The target is a helix-turn-helix protein from Desmospora activa, or possibly one domain of it.

Target sequence: MVEDRDPNQPHSRWTQIYKALADEKRLRILRAIQQGVDTLPALSADIGMPKTTLHHHLTLLRSARLVTMEGSRYRFDQYTWSVCREELEQYLGIESDDVS

Starting binder sequence: MSKEEILAKYTIMLARLLVKKYGGDYEEYLKQAYKFIKNNIEEYIELDKDLSLEEIAKARIDTFEIYMEYNQ

Predicted starting complex, target first:
């Protein structure tokens, strides 16, 4: 299997993901999605954030492929996150996940 | 109004707004706007329930700019 040591490929992709995660509001949105609050009206009501502000942040998260839509429901893409985390740790030389 | 009519209306509105804001080729903006609106139509149907066309247009430009940044 191809490993994550390709210096020309992973950095472009994870910097987009990193930029999308670098905001407290977006982290709150992701947590709410993981807690089952997964439609635009439900997120607006739960977080107290206007739908237009949510649309802005969800567009960033979807463009980074951290969030997908299934119909009107948002999903956190745990595979994208897991790959990004592993690639970053390997790029930095940090031992990932072999400890509980 | 059907989803196809909404898609066409929002695509044209966005392309006109982009020409007005940035200048450039209307037909090229139509192509880009079509792809963007089509991929977001379900959110826009939900968002439109509570907002005026002007508020929606402003939000469309904002998020279109994000989309373009990530898809270059």
């Amino acid at each position: 299997m191809v490993e994550d040591r390709d210096p020309n490929q992973p950095h472009s992709r994870w910097t987009q993901i990193y930029k999308a995660l670098a905001d407290e509001k977006r982290l709150r949105i992701l947590r709410a999605i993981q807690q089952g609050v997964d439609t635009l009206p439900a997120l607006s009501a739960d977080i107290g954030m206007p739908k237009t502000t949510l649309h802005h942040h969800l567009t960033l998260l979807r463009s980074a492929r951290l969030v997908t839509m299934e119909g009107s429901r948002y999903r956190f893409d745990q595979y994208t996150w897991s790959v990004c985390r592993e690639e970053l740790e390997q790029y930095l030389g940090i031992e990932s996940d072999d400890v509980s | 109004m059907s989803k196809e009519e909404i898609l066409a209306k929002y695509t044209i509105m966005l392309a006109r707004l982009l020409v007005k804001k940035y200048g450039g080729d209307y037909e090229e903006y139509l192509k880009q706007a079509y792809k963007f609106i089509k991929n977001n139509i379900e959110e826009y149907i939900e968002l439109d329930k509570d907002l005026s066309l002007e508020e929606i247009a402003k939000a469309r430009i904002d998020t279109f700019e994000i989309y373009m940044e990530y898809n270059q």

All structures and binding effects here come from computation rather than measurement.

Round 1. What does p.Asp62Ser do to the binder, whose Asp62 in helix 3 hydrogen-bonds to target His56?

Result: The change is predicted to be harmless. Ser62 only grazes His56, but binder Thr63 picks up a hydrogen bond to that histidine, perhaps compensating. The starting sequence remains the working design.

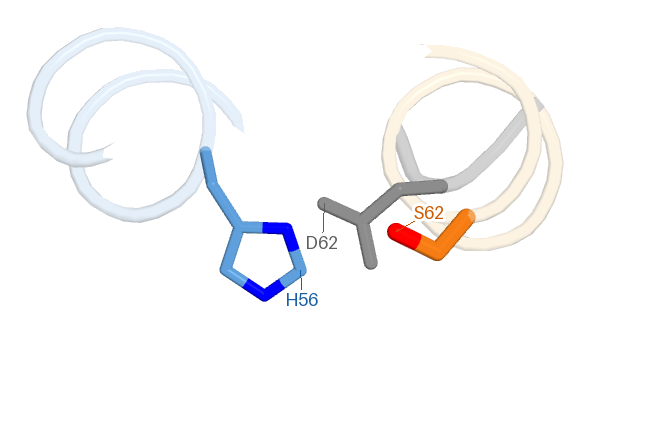
p.Asp62Ser beside target His56, with the old side chain gray, the new one orange and target residues blue. Only one of the repeated predictions is pictured each time, with dashes for its possible hydrogen bonds; the text follows the consensus of the predictions, so the two can differ.

Round 2. Binder Leu47 in helix 2 rests against target Lys51, Thr52 and His55, and binder Ile66 against target His56, Thr59 and Leu60. What follows from p.Leu47Tyr/p.Ile66Ser?

Result: The predicted effect is negative, and the pair is dropped. No reliable binding arrangement emerges. Tyrosine may crowd its site, or serine may leave a hydrophobic patch uncovered.

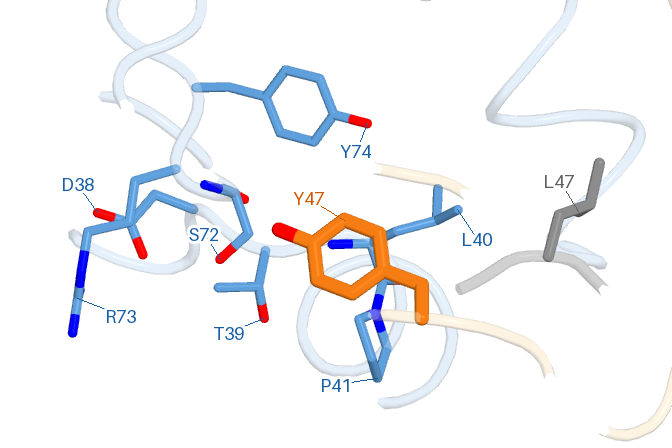
p.Leu47Tyr, laid onto the earlier design's pose, near target Leu40, Pro41 and Tyr74.

Round 3. How does p.Asn39Ala/p.Ile66Val fare, given that binder Asn39 has a backbone hydrogen bond with target Arg62 and Ile66 covers target His56, Thr59 and Leu60?

Result: The pair is predicted to diminish binding and is set aside. The binder's placement becomes uncertain. Both losing pairs shrink Ile66, suggesting that its bulk matters, though neither isolates it.

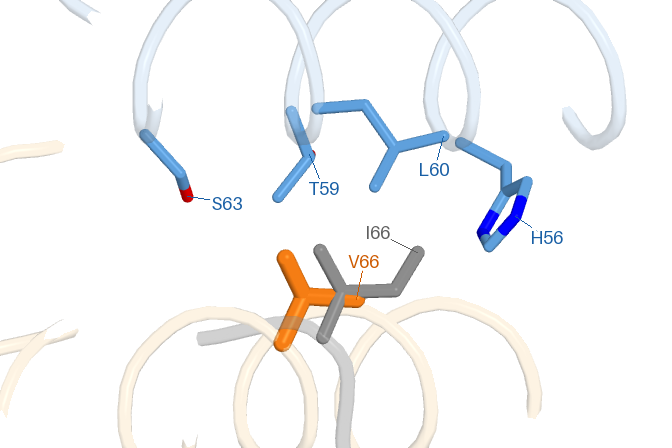
p.Ile66Val among target His56, Thr59, Leu60 and Ser63.

Round 4. Binder Glu42 skims target Gly71, while binder Thr63 sits against target His55 and Thr59. What happens with p.Glu42Asp/p.Thr63Ser?

Result: The predicted effect is neutral, so the working design stands. Asp42 still skims Gly71, and the new serine hydrogen-bonds to His55. The binder loses Asn39's backbone bond, Glu46's salt bridge to target Lys51 and Leu47's packing on target Thr52. The contacts do not explain why this costs so little.

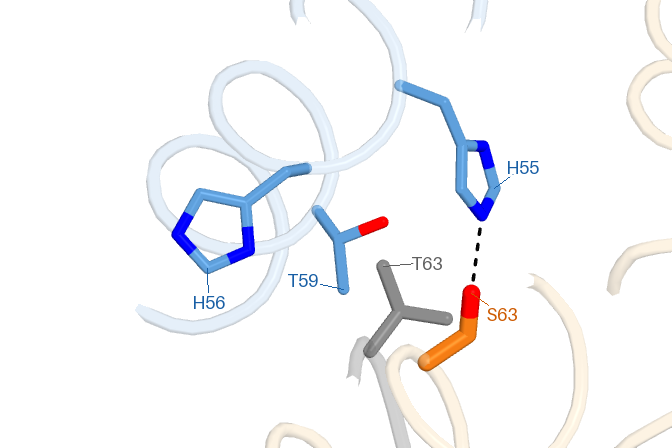
p.Thr63Ser with target His55, His56 and Thr59.

Round 5. What comes of p.Arg60Glu, at a helix 3 position with no lasting target contact?

Result: This is a predicted gain and enters the working design. Glu60 hydrogen-bonds to target His55. Binder Phe36, Glu42 and Thr63 gain contacts with target Thr59, Ser72 and His56, respectively, while binder Glu43 loses its salt bridge to target Arg62. A carboxylate probably suits this histidine- and arginine-bearing surface better than a positive charge.

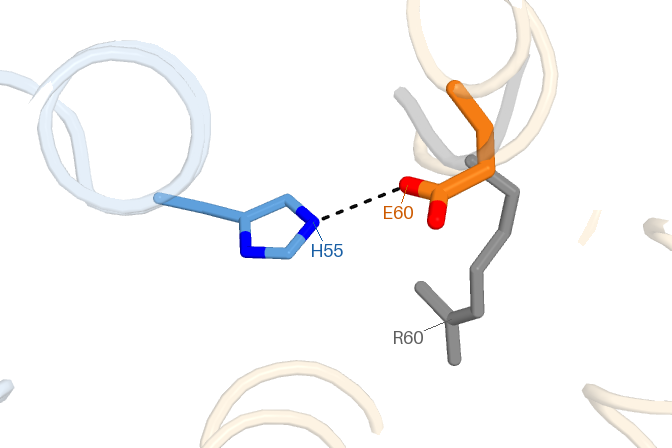
p.Arg60Glu beside target His55.

Round 6. Binder Glu43 in helix 2 hydrogen-bonds to target His55 and Tyr74 and lies against target Met69 and Tyr74. What is the effect of p.Glu43Arg?

Result: It is predicted to be very harmful and is rejected. The complex has no dependable pose. Arginine likely fails to replace the carboxylate as a hydrogen-bond acceptor, and it brings positive charge near target Arg62.

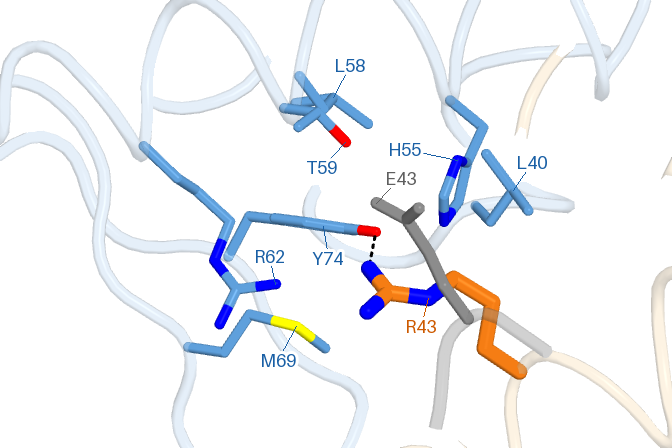
p.Glu43Arg among target His55, Arg62, Met69 and Tyr74.

Round 7. How does the binder respond to p.Tyr70Lys, when Tyr70 in helix 3 covers target Gln16, Leu60, Ser63 and Ala64 and hydrogen-bonds to Gln16's backbone?

Result: A large predicted loss leaves the working design unchanged. The binder cannot be placed with confidence. A flexible, charged chain is probably a poor substitute for a broad ring on this partly hydrophobic patch.

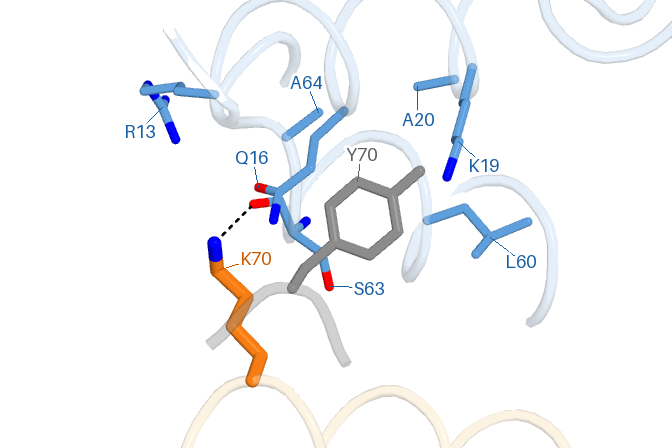
p.Tyr70Lys near target Gln16, Leu60, Ser63 and Ala64.

Round 8. Binder Glu43 engages target His55, Met69 and Tyr74, while binder Tyr67 only brushes target Thr59 and Ser63. What does p.Glu43Lys/p.Tyr67Val bring?

Result: The pair is predicted to diminish binding sharply and is discarded. No trustworthy pose is found. Round 6 makes the loss of Glu43 a plausible cause, but the valine may contribute.

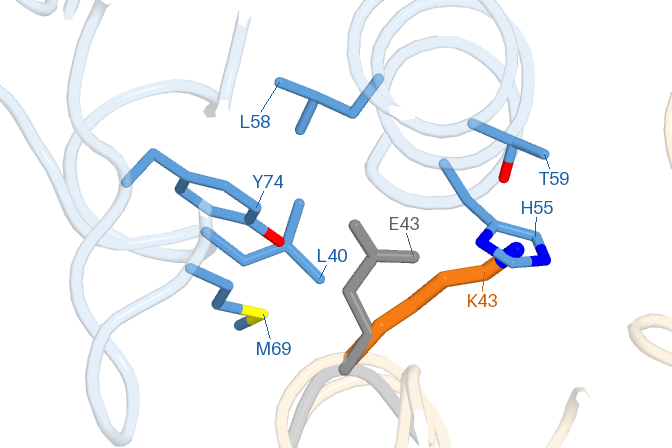
p.Glu43Lys, laid onto the earlier design's pose, near target His55, Met69 and Tyr74.

Round 9. What about p.Glu43Tyr, which puts an uncharged ring in place of the glutamate that meets target His55, Met69 and Tyr74?

Result: The predicted effect is strongly negative, again without a settled pose, and Glu43 stays. Positive charge alone therefore cannot explain the losses here. All the replacements are larger and lack the carboxylate, so the site seems to need glutamate's size, its chemistry or both.

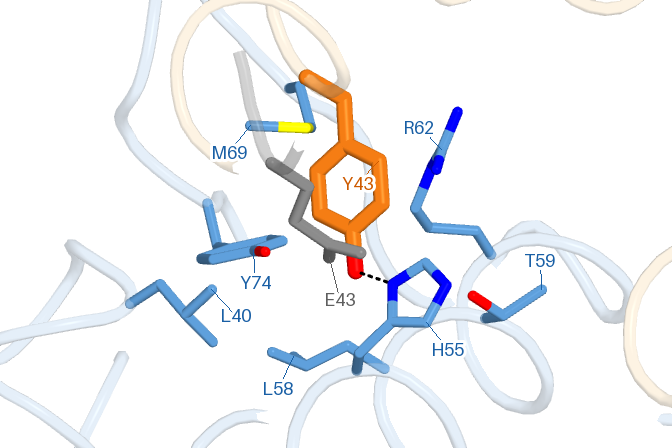
p.Glu43Tyr among target His55, Arg62, Met69 and Tyr74.

Round 10. Binder Asn71, in the loop after helix 3, lightly touches target Ser63 and Arg65. What does p.Asn71Arg do?

Result: The change is predicted to be harmful and is not kept. Arg71 finds no stable partner. Repulsion from Arg65 is possible, but the contacts offer little explanation.

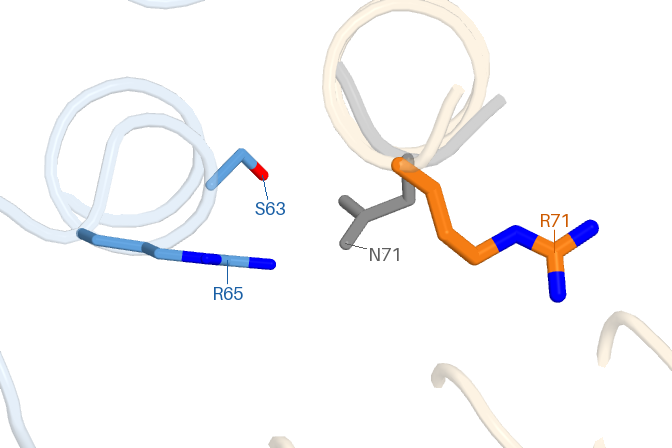
p.Asn71Arg near target Ser63 and Arg65.

Round 11. How does p.Asn71Tyr fare at that same spot, at the fringe of target Ser63 and Arg65?

Result: This is a predicted loss, so Asn71 remains. Tyr71 packs against target Gln16 and Leu60, but binder Tyr70 loses its packing and hydrogen bond with Gln16, and binder Glu42 leaves target Ser72. The new ring appears to compete with its neighbor, and large side chains may simply fit poorly at position 71.

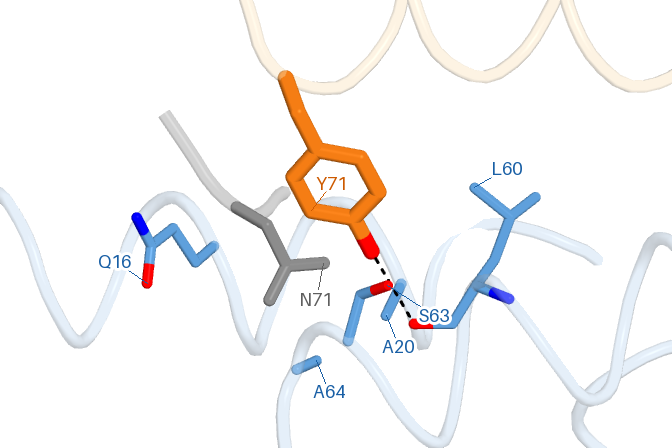
p.Asn71Tyr, with the old binder laid onto the new pose, near target Gln16, Leu60 and Ala64.

Round 12. Binder Glu46 lies against target Leu40 and Pro41 and forms a salt bridge with target Lys51. Binder Leu47 contacts target Leu40, Lys51, Thr52 and His55. What follows from p.Glu46Gln/p.Leu47Arg?

Result: The pair is predicted to be severely harmful and is dropped. No convincing complex forms. Removing an acid and adding a base beside Lys51 is probably unfavorable, as is losing leucine's packing, but the changes cannot be separated.

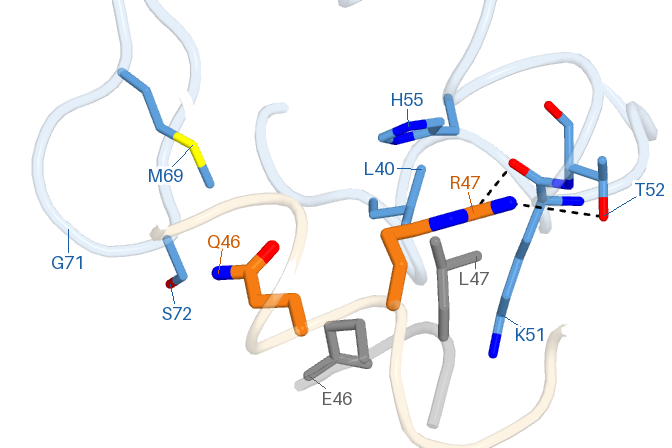
p.Glu46Gln/p.Leu47Arg near target Leu40, Lys51, Thr52 and His55.

Round 13. What happens with p.Asn40His, where binder Asn40 in helix 2 hydrogen-bonds to target Arg62?

Result: The change is predicted to boost binding and joins the working design. His40 keeps the hydrogen bond and also packs against target His55, Thr59 and Arg62. Binder Glu43 regains its salt bridge to Arg62, though it and binder Glu60 lose their hydrogen bonds to His55. The ring likely fills more space while remaining a polar partner.

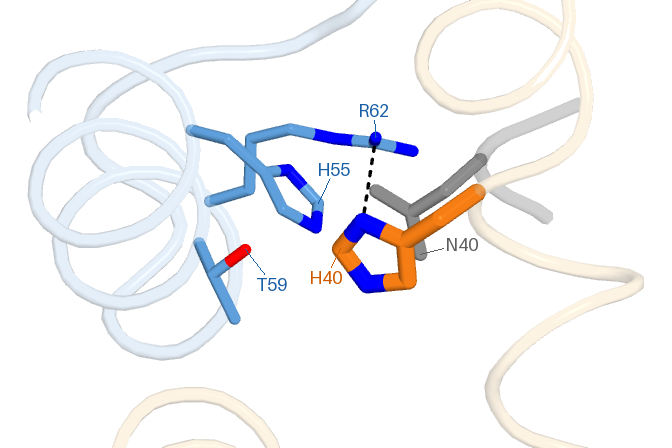
p.Asn40His with target His55, Thr59 and Arg62.

Round 14. Binder Tyr44 packs against and hydrogen-bonds to target His55, and binder Asp62 now only grazes target His56. What is the effect of p.Tyr44Phe/p.Asp62Ser?

Result: The pair is predicted to be helpful, and both changes are carried forward. Phe44 keeps the packing, and Ser62 hydrogen-bonds to His56. Binder Phe36 now packs on His55, His40 hydrogen-bonds to it, and Asn39 adds a bond to target Arg62. Binder Leu47 loses touch with target Leu40 and His55, and Tyr70 loses its bond to target Gln16. Removing the hydroxyl may let neighbors settle around His55, but credit stays with the pair, since serine alone was tested only in an earlier design.

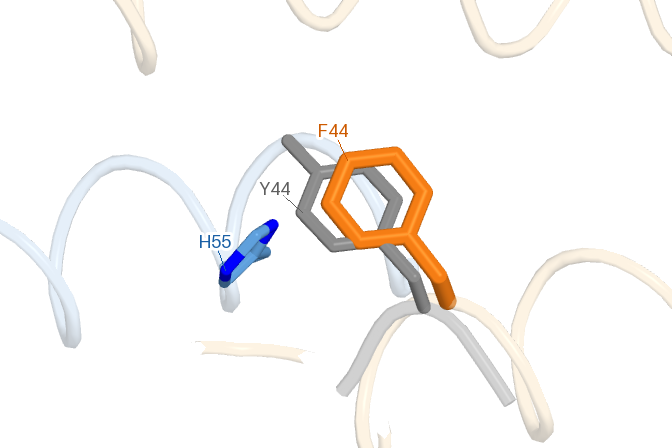
p.Tyr44Phe beside target His55.

Round 15. What does p.Ser62Gly do, removing the binder side chain that hydrogen-bonds to target His56?

Result: Predicted binding is about the same, and the working design keeps Ser62. Glycine makes only faint contact with His56. As in round 1, a hydrogen bond from this position appears dispensable.

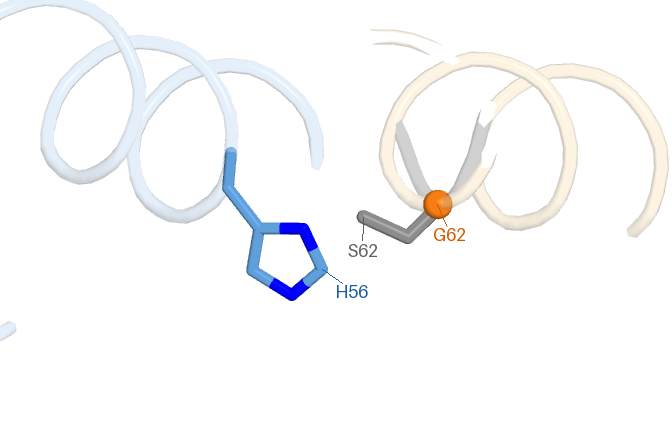
p.Ser62Gly beside target His56.

Round 16. Binder Glu60 now packs against target His55 and again hydrogen-bonds to it, while Tyr70 rests on target Gln16 and Ser63. How does p.Glu60Gln/p.Tyr70Thr fare?

Result: The predicted effect is heavily negative, and neither change is kept. Gln60 retains the hydrogen bond but not the packing. Thr70 packs on and hydrogen-bonds to Ser63 but no longer reaches Gln16. Losing the ring is a likely cause, consistent with round 7, although the lost charge at position 60 may also count.

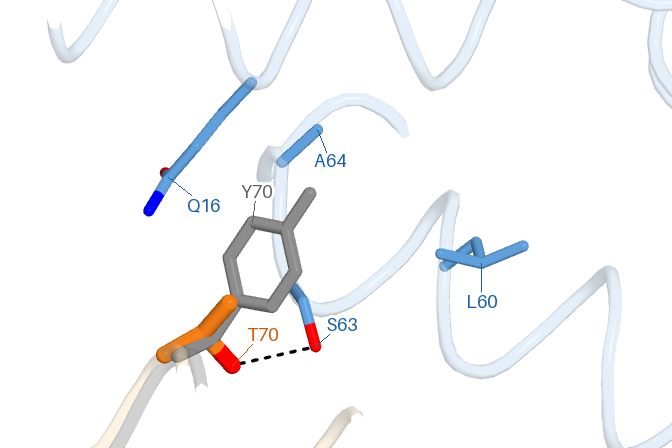
p.Tyr70Thr near target Gln16, Leu60, Ser63 and Ala64.

Round 17. Binder His40 hydrogen-bonds to target His55 and Arg62 and packs against both and target Thr59. What comes of p.His40Thr?

Result: A large loss is predicted, so His40 stays. Thr40 scarcely reaches His55 or Arg62. Binder Tyr70 gains packing on target Ala64, while Glu46 loses packing on target Lys51. Threonine seems too short to bridge the site as histidine does.

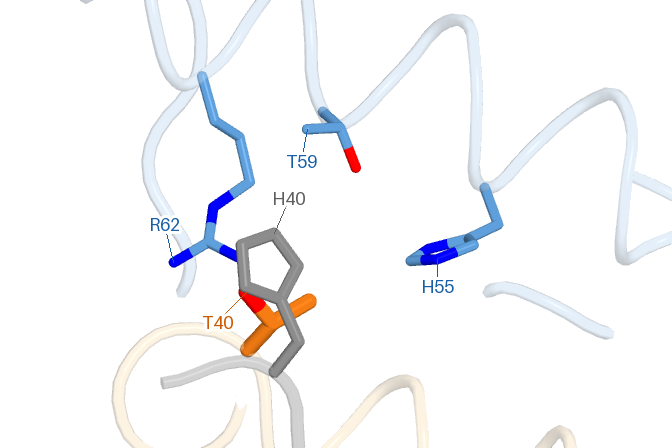
p.His40Thr with target His55, Thr59 and Arg62.

The best design overall is the one from round 14, carrying p.Asn40His/p.Tyr44Phe/p.Arg60Glu/p.Asp62Ser. It is predicted to bind far better than the start, with a confidently modelled interface.

Final sequence: MSKEEILAKYTIMLARLLVKKYGGDYEEYLKQAYKFIKNHIEEFIELDKDLSLEEIAKAEISTFEIYMEYNQ

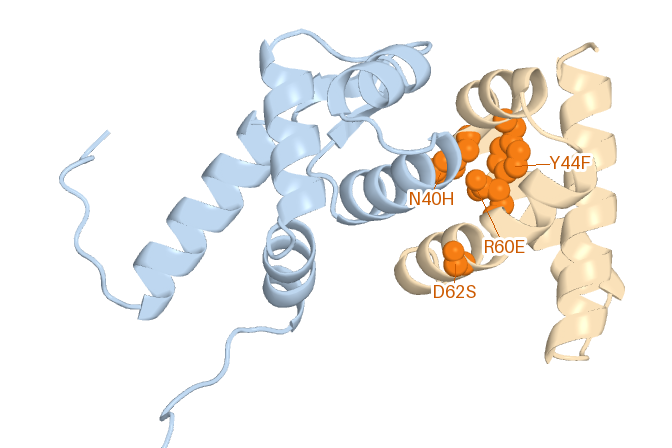
The whole final complex, with the target pale blue, the binder pale orange and side chains that differ from the start as orange spheres.

The predictions favor a binder that surrounds target His55 from helices 2 and 3, using rings at positions 36, 40 and 44 and a glutamate at 60. Histidine suits position 40, where it also reaches target Thr59 and Arg62. Position 43 calls for glutamate, pairing with target Arg62 and Tyr74, and position 70 for a broad ring such as tyrosine against target Gln16 and Ser63.

With less direct evidence, the predictions favor acids at binder positions 46 and 50 facing target Lys51, leucine at 47 and isoleucine at 66. Position 62 tolerates small side chains. The changes to avoid are basic or aromatic replacements for Glu43, threonine at 40, removal of the Tyr70 ring and bulky residues at 71.